Q: What is the target?

A: It is a lysozyme from Acinetobacter, possibly just one domain of the protein. The binder is a nanobody of 112 residues.

Q: These are the starting sequences.

Target: MQNKTKLCVGAIGGILAVSIGGVQWTQEREGTVLKPYYDSGRVATVGTGTTVYPNGQKVKITDPPITKKQATEFLQYHMKGDSTVLNQSLKGVKLSQDEYDVYADFVYQYGRNTWLRSSMLRNLKQAKYVQACNSLLLYKYITKHGKKVDCSIATNKCSGVWKWQVKRNKKCLEAQ

Nanobody: EVQLVESGGGLVQAGGSLRLSCVASGIDISNDVMAWYRQPPGNERDWVATITSVGTYYADSVKGRFTVSRDNAKNTLYLQMNSLEPEDTATYYCWDKDNGIWGQGTLVTVSS

Computed backbone of the complex, before any changes:
Amino acid sequence: MQNKTKLCVGAIGGILAVSIGGVQWTQEREGTVLKPYYDSGRVATVGTGTTVYPNGQKVKITDPPITKKQATEFLQYHMKGDSTVLNQSLKGVKLSQDEYDVYADFVYQYGRNTWLRSSMLRNLKQAKYVQACNSLLLYKYITKHGKKVDCSIATNKCSGVWKWQVKRNKKCLEAQ
Amino acid sequence: EVQLVESGGGLVQAGGSLRLSCVASGIDISNDVMAWYRQPPGNERDWVATITSVGTYYADSVKGRFTVSRDNAKNTLYLQMNSLEPEDTATYYCWDKDNGIWGQGTLVTVSS
Repeated sequence: MQNKTKLCVGAIGGILAVSIGGVQWTQEREGTVLKPYYDSGRVATVGTGTTVYPNGQKVKITDPPITKKQATEFLQYHMKGDSTVLNQSLKGVKLSQDEYDVYADFVYQYGRNTWLRSSMLRNLKQAKYVQACNSLLLYKYITKHGKKVDCSIATNKCSGVWKWQVKRNKKCLEAQ
Repeated sequence: EVQLVESGGGLVQAGGSLRLSCVASGIDISNDVMAWYRQPPGNERDWVATITSVGTYYADSVKGRFTVSRDNAKNTLYLQMNSLEPEDTATYYCWDKDNGIWGQGTLVTVSS
């Protein structure tokens, strides 16, 4: 279902949080692992990228497995916190639900500080919605051995990062 | 062109073995968090196994029977499945967490 109606972000009667479909979209990208494991940075992780439980405790490698329902609940809790930052930054801006969900997914992956400094946010505050969608394509780099690597270049072997930015851009444009 | 391509699925008798492969292109999987998932007919996709740079992790239902591994030189993830049961019948998917991509799946059918 596409929701193209633009509503005030952070206001009664408007958009306050990521939709159920938006949570599912992020969950599909992040995958779900039901037993604690160490990621590449040796951080204990479970569920859909959870490193800290809703009760504030860090995930421990020795913690028992979780259920799929718990993984979804932990993700929803995290994204609810992200929505506080999104809603404050987008005060006075109107978005469709699909636009909001795309930007929520971006914040989950890239962090709240990156969002607050982003050209997407600047363009949205000027009602430049298409330009904001296209600004997502600027976030195509990773750091490898202290160097910035462009993932839109196939020989750099990180094209999955680029592929997801293209997906965000497409969904954002379709929501206009 | 970024993709994960699974192969090695097929029909096998209960108690048998299969080795699934997942060949990656457009990404380097060497240090990524990679996983296998499976989707039984008419059911949700279930986590099977994860490999990271520091270890391997398994769902309780497959522990001791399945082994996840990878060959960095071939940019390929593997799932060795032993002592197969009819309940292992599913489409098996390869997943790369760091790149956020899924393969298209390979069907495994375990007959009694």

Where is the site?

A: It spans the target's stretch from E28 to R42, K68, and a region near the C-terminus that includes K144 and K157 to W164. Numbering is sequential along each chain and follows no antibody scheme. All structures and binding effects here are computed, and only experiments could confirm them. Each variant is compared with the template, the best design so far.

Q: What happens with V33K in CDR1 plus Y58D in CDR2?

A: The pair is expected to reduce affinity sharply. Originally, binder V33 rests against target Y37 and D39, and binder Y58 makes a backbone hydrogen bond to target K35. The variant has no reliable binding pose. Burying a new charge may be costly, but neither replacement can be singled out.

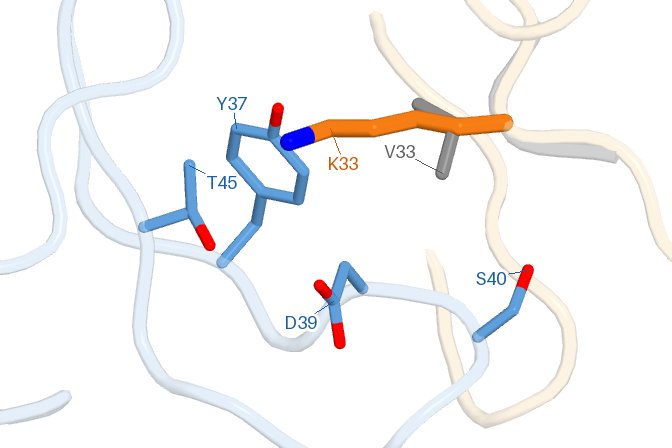
V33K overlaid on the earlier pose near target Y37, D39, S40 and T45, with the old side chain gray, the new one orange and target residues blue. These views use one predicted model apiece and draw its polar contacts as dashes; some don't hold up in repeat predictions, and the text doesn't count them.

Q: And T50L, in CDR2?

A: It is expected to enhance affinity. Threonine only grazes target V33, whereas leucine lies against both V33 and Y37 of the target. A longer nonpolar side chain plausibly covers this hydrophobic patch better. L50 enters the template.

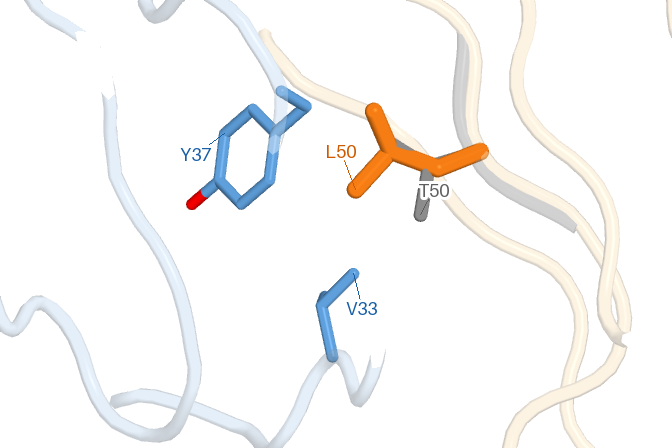
T50L beside target V33 and Y37.

Q: What does N31G do in CDR1?

A: Predicted affinity is about the same. The hydrogen bond to target S40 comes from the binder's backbone, so glycine makes it just as asparagine does. The template keeps N31.

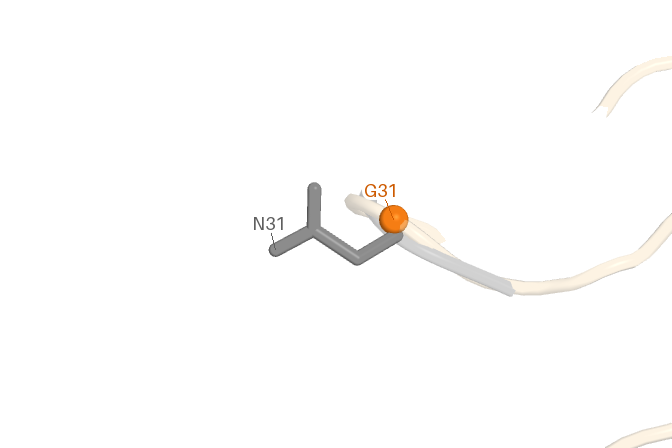
N31G, with no target residue near enough to draw.

Q: How about G26W in CDR1 together with V54Y in CDR2?

A: Together they are expected to enhance affinity greatly. Binder W26 keeps glycine's backbone pairing with target S159 and adds contact with target A154. Binder Y54 meets target Y38 and R42, as valine does, but offers a broad aromatic face.

Elsewhere, binder V2 reaches target K163, binder D28 settles against target K157, and binder D98 hydrogen-bonds to target S40, while binder T52 leaves target Y37. The gain cannot be divided between the replacements, and both join the template.

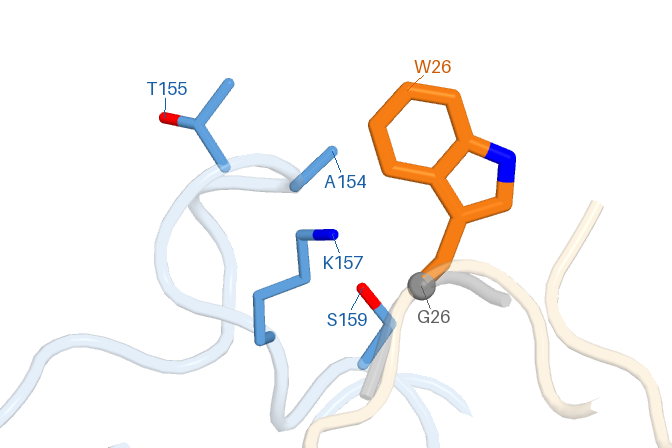
G26W with target A154, T155, K157 and S159.

Q: What if L50T restores the original threonine?

A: Affinity is expected to stay roughly level. Contact with target Y37 disappears and that with target V33 becomes marginal, while the binder's framework W47 picks up target L34. Leucine's earlier advantage may depend on the rest of the interface. L50 stays.

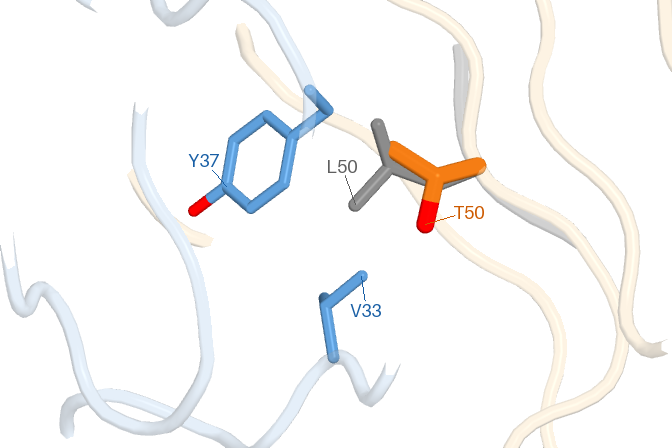
L50T next to target V33 and Y37.

Q: And L50K at the same position?

A: Lysine is expected to reduce affinity severely. Leucine's contacts with target V33 and Y37 give way to a complex with no dependable pose. Since uncharged threonine is tolerated, the likely difficulty is fitting a long, charged side chain against this nonpolar patch.

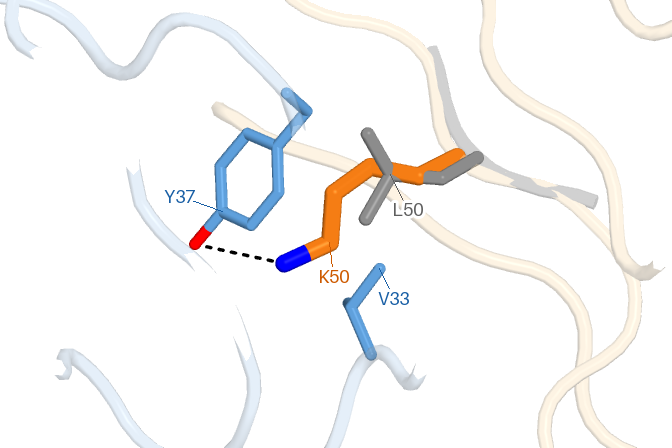
L50K with target V33 and Y37.

Q: How does I27D in CDR1 fare?

A: It is expected to reduce affinity. Isoleucine lies against target C158, while aspartate finds no stable partner. Binder W26 also loses target A154 and its backbone pairing with target S159, and binder V2 loses target K163, although binder W47 gains target L34. The hydrophobic side chain may help hold this part of the loop in place.

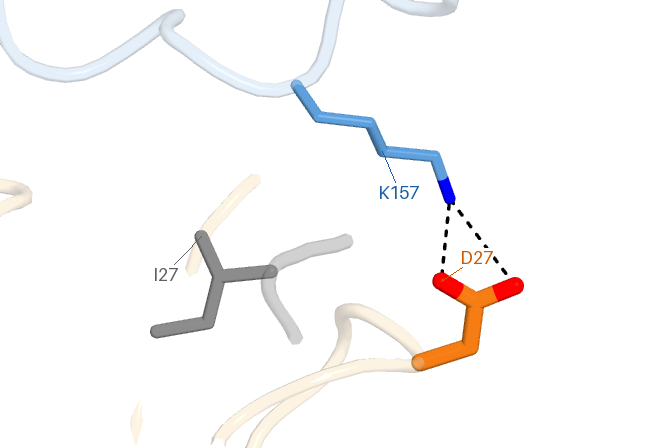
I27D near target K157, with the old binder overlaid on the new pose.

Q: What about its neighbor, D28Y?

A: This replacement is expected to reduce affinity by a large margin. Aspartate sits against target K157 and pairs with it backbone to backbone, but tyrosine only brushes it. Again, binder W26 loses target A154 and the S159 backbone pairing, and binder V2 loses target K163. A small acidic residue probably suits these lysine-rich surroundings better than a bulky ring.

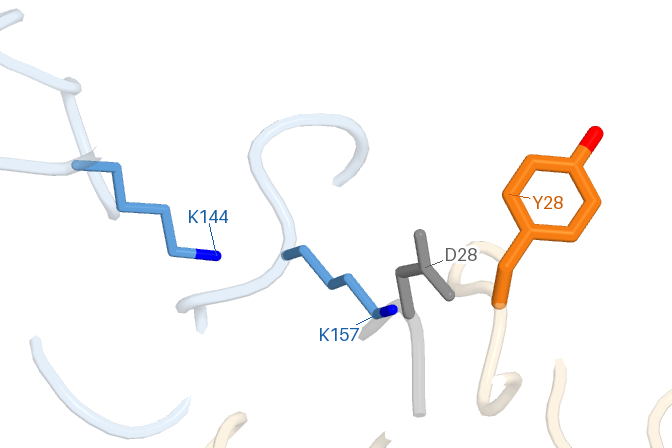
D28Y with target K144 and K157.

Q: What comes of Y54Q in CDR2?

A: Glutamine is expected to reduce affinity. It still touches target Y38 and R42, but binder V33 loses target D39 and binder D98 loses its bond to target S40, while binder T52 regains target Y37. A flat ring may fit against tyrosine and arginine better than a flexible amide does. The template retains Y54.

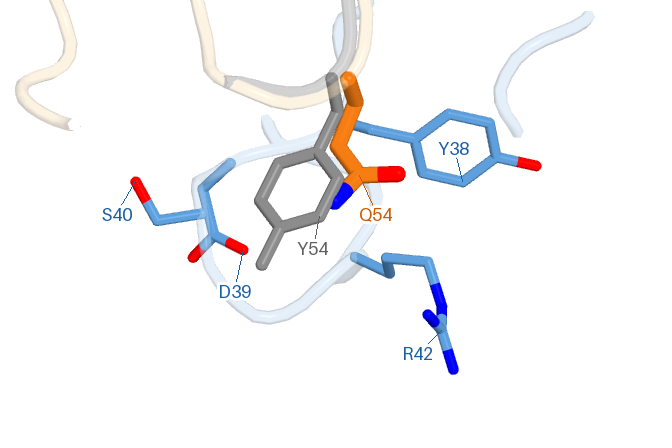
Y54Q among target Y38, D39, S40 and R42.

Q: What is the effect of W95H in CDR3?

A: Little change in affinity is expected. Histidine preserves the hydrogen bond to the backbone of target R29 but gives up tryptophan's contact with target E30 and G31. Binder K97 gains a bond to the backbone of target E30, and binder I101 meets target G160, which may compensate. W95 remains.

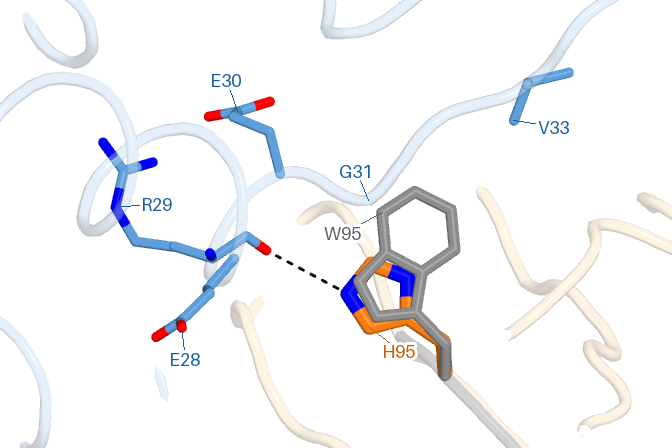
W95H with target E28, R29, E30, G31 and V33.

Q: And T52W, in CDR2?

A: It is expected to reduce affinity substantially. Threonine both touches target Y38 and hydrogen-bonds to its backbone, and tryptophan keeps only the touch. Binder Y54 loses its contact with that same tyrosine, binder Y57 its bond to the tyrosine's backbone, and binder N31 its bond to target S40. The large ring seems to crowd a spot suited to a small hydroxyl group.

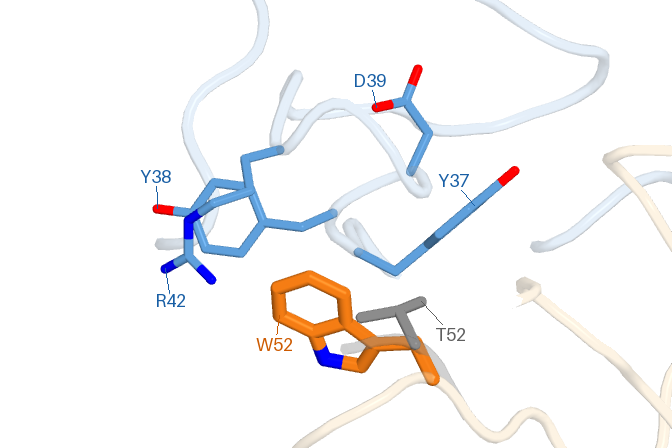
T52W beside target Y37, Y38, D39 and R42.

Q: What does G100F in CDR3 bring?

A: Expected affinity is essentially unchanged. Glycine's backbone hydrogen bond to target W164 is exchanged for ring contacts with target R29, Q109, V161 and W164. The added surface may merely offset the lost bond, and the template keeps G100.

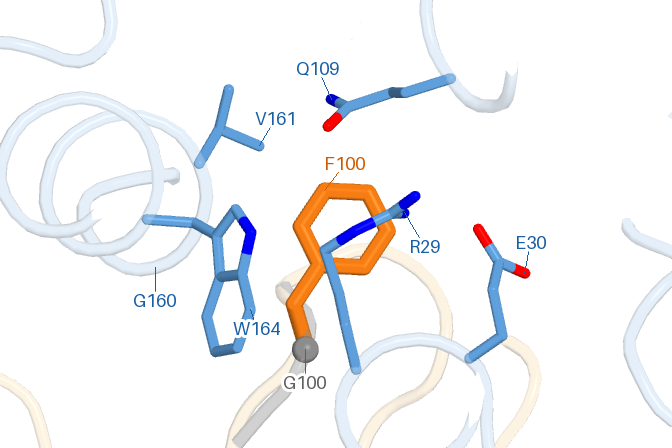
G100F with target R29, E30, Q109, G160, V161 and W164.

Q: How does the binder take V33I?

A: No appreciable shift in affinity is predicted. Isoleucine holds on to target D39 but not target Y37. Binder N31 and D98 lose their bonds to target S40, and binder W47 gains target L34. A slightly larger branched side chain appears tolerable without offering an advantage, so valine stays.

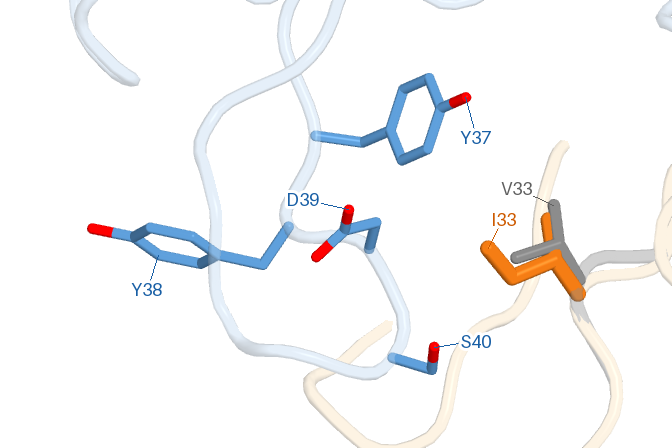
V33I near target Y37, Y38, D39 and S40.

Q: What about V33A combined with K97F in CDR3?

A: The combination is expected to reduce affinity drastically. In the template, binder V33 contacts target Y37 and D39, and binder K97 forms a salt bridge with target E30. The variant cannot be placed on the target with confidence. Alanine offers less surface and phenylalanine cannot pair with a charge, so either or both could be responsible.

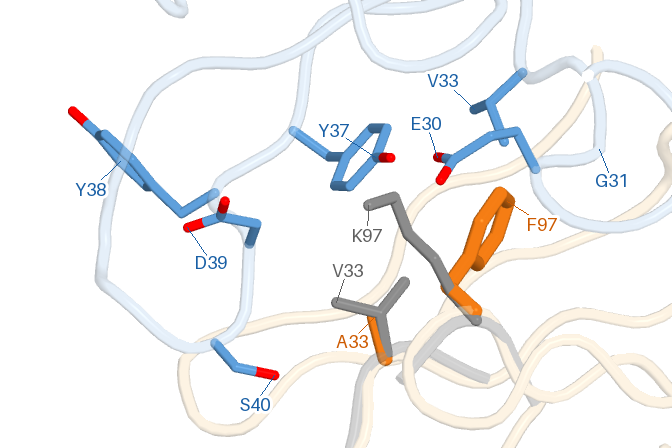
K97F and V33A overlaid on the earlier pose, near target E30, G31, V33, Y37, Y38, D39 and S40.

Q: What does N31G do on the present template?

A: Here it is expected to enhance affinity. The backbone bond to target S40 is there before and after, so the contacts do not explain the gain. The template has acquired W26 and Y54 since the earlier, neutral result, and glycine's flexibility might suit that setting. G31 is carried forward.

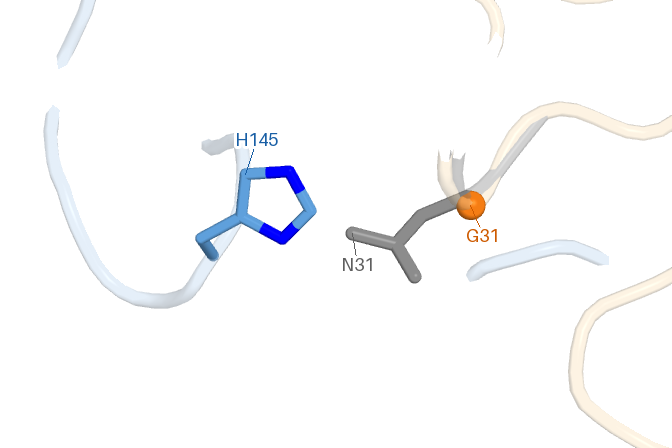
N31G near target H145.

Q: And D32W in CDR1 with L50I in CDR2?

A: These are expected to reduce affinity strongly. Binder D32 forms a salt bridge with target K144, which tryptophan trades for contact with target S40 and I142. Binder I50 keeps leucine's partners, target V33 and Y37.

Binder G31 loses its bond to target S40, binder Y37 loses target G31, and binder N99 loses target C158, while binder K97 gains target Y37. The missing salt bridge is a plausible cause, but the two replacements are not separated.

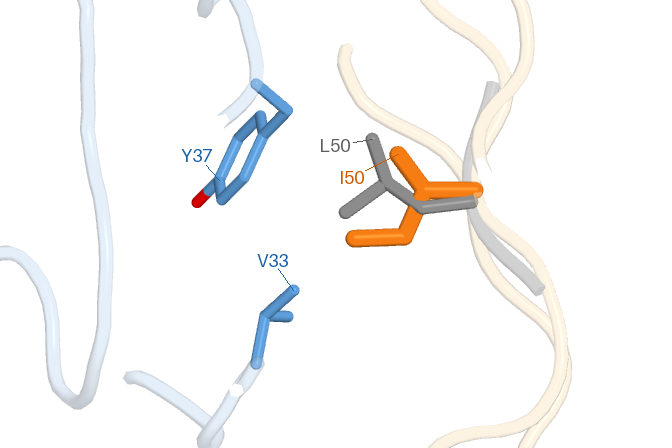
L50I beside target V33 and Y37.

Q: Which design is best overall?

A: It is the template carrying G26W, N31G, T50L and V54Y. Its modelled interface is confident, and it is expected to bind far better than the starting nanobody.

Final sequence: EVQLVESGGGLVQAGGSLRLSCVASWIDISGDVMAWYRQPPGNERDWVALITSYGTYYADSVKGRFTVSRDNAKNTLYLQMNSLEPEDTATYYCWDKDNGIWGQGTLVTVSS

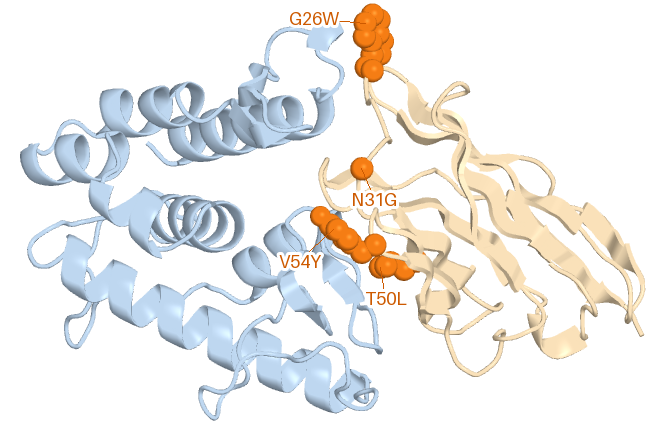
The whole final complex, with the target pale blue, the binder pale orange and side chains that differ from the start as orange spheres.

Q: What does this target want from a binder?

A: In CDR1, the predictions favor backbone pairing from binder positions 26 and 28 to target S159 and K157, with a hydrophobic residue at 27 and aspartate at 28. Glycine at 31 helps in the presence of W26 and Y54, a pair that brings the largest predicted gain. Binder D32 and K97 are worth keeping for their charge complementarity with target K144 and E30, though the evidence comes from double replacements.

Around target V33, Y37 and Y38, the predictions favor valine or isoleucine at binder position 33, an uncharged residue such as leucine at 50, a small hydrogen-bonding side chain at 52 and tyrosine at 54. The binder's framework adds salt bridges from E44 and D46 to target K68 and from D60 to target K35, though no variant probes them. Binder positions 95 and 100 tolerate the alternatives tried, without gain.

The replacements to avoid are aspartate at 27, lysine at 50, glutamine at 54, and bulky rings at 28 or 52, where the modelled losses spread to neighboring contacts.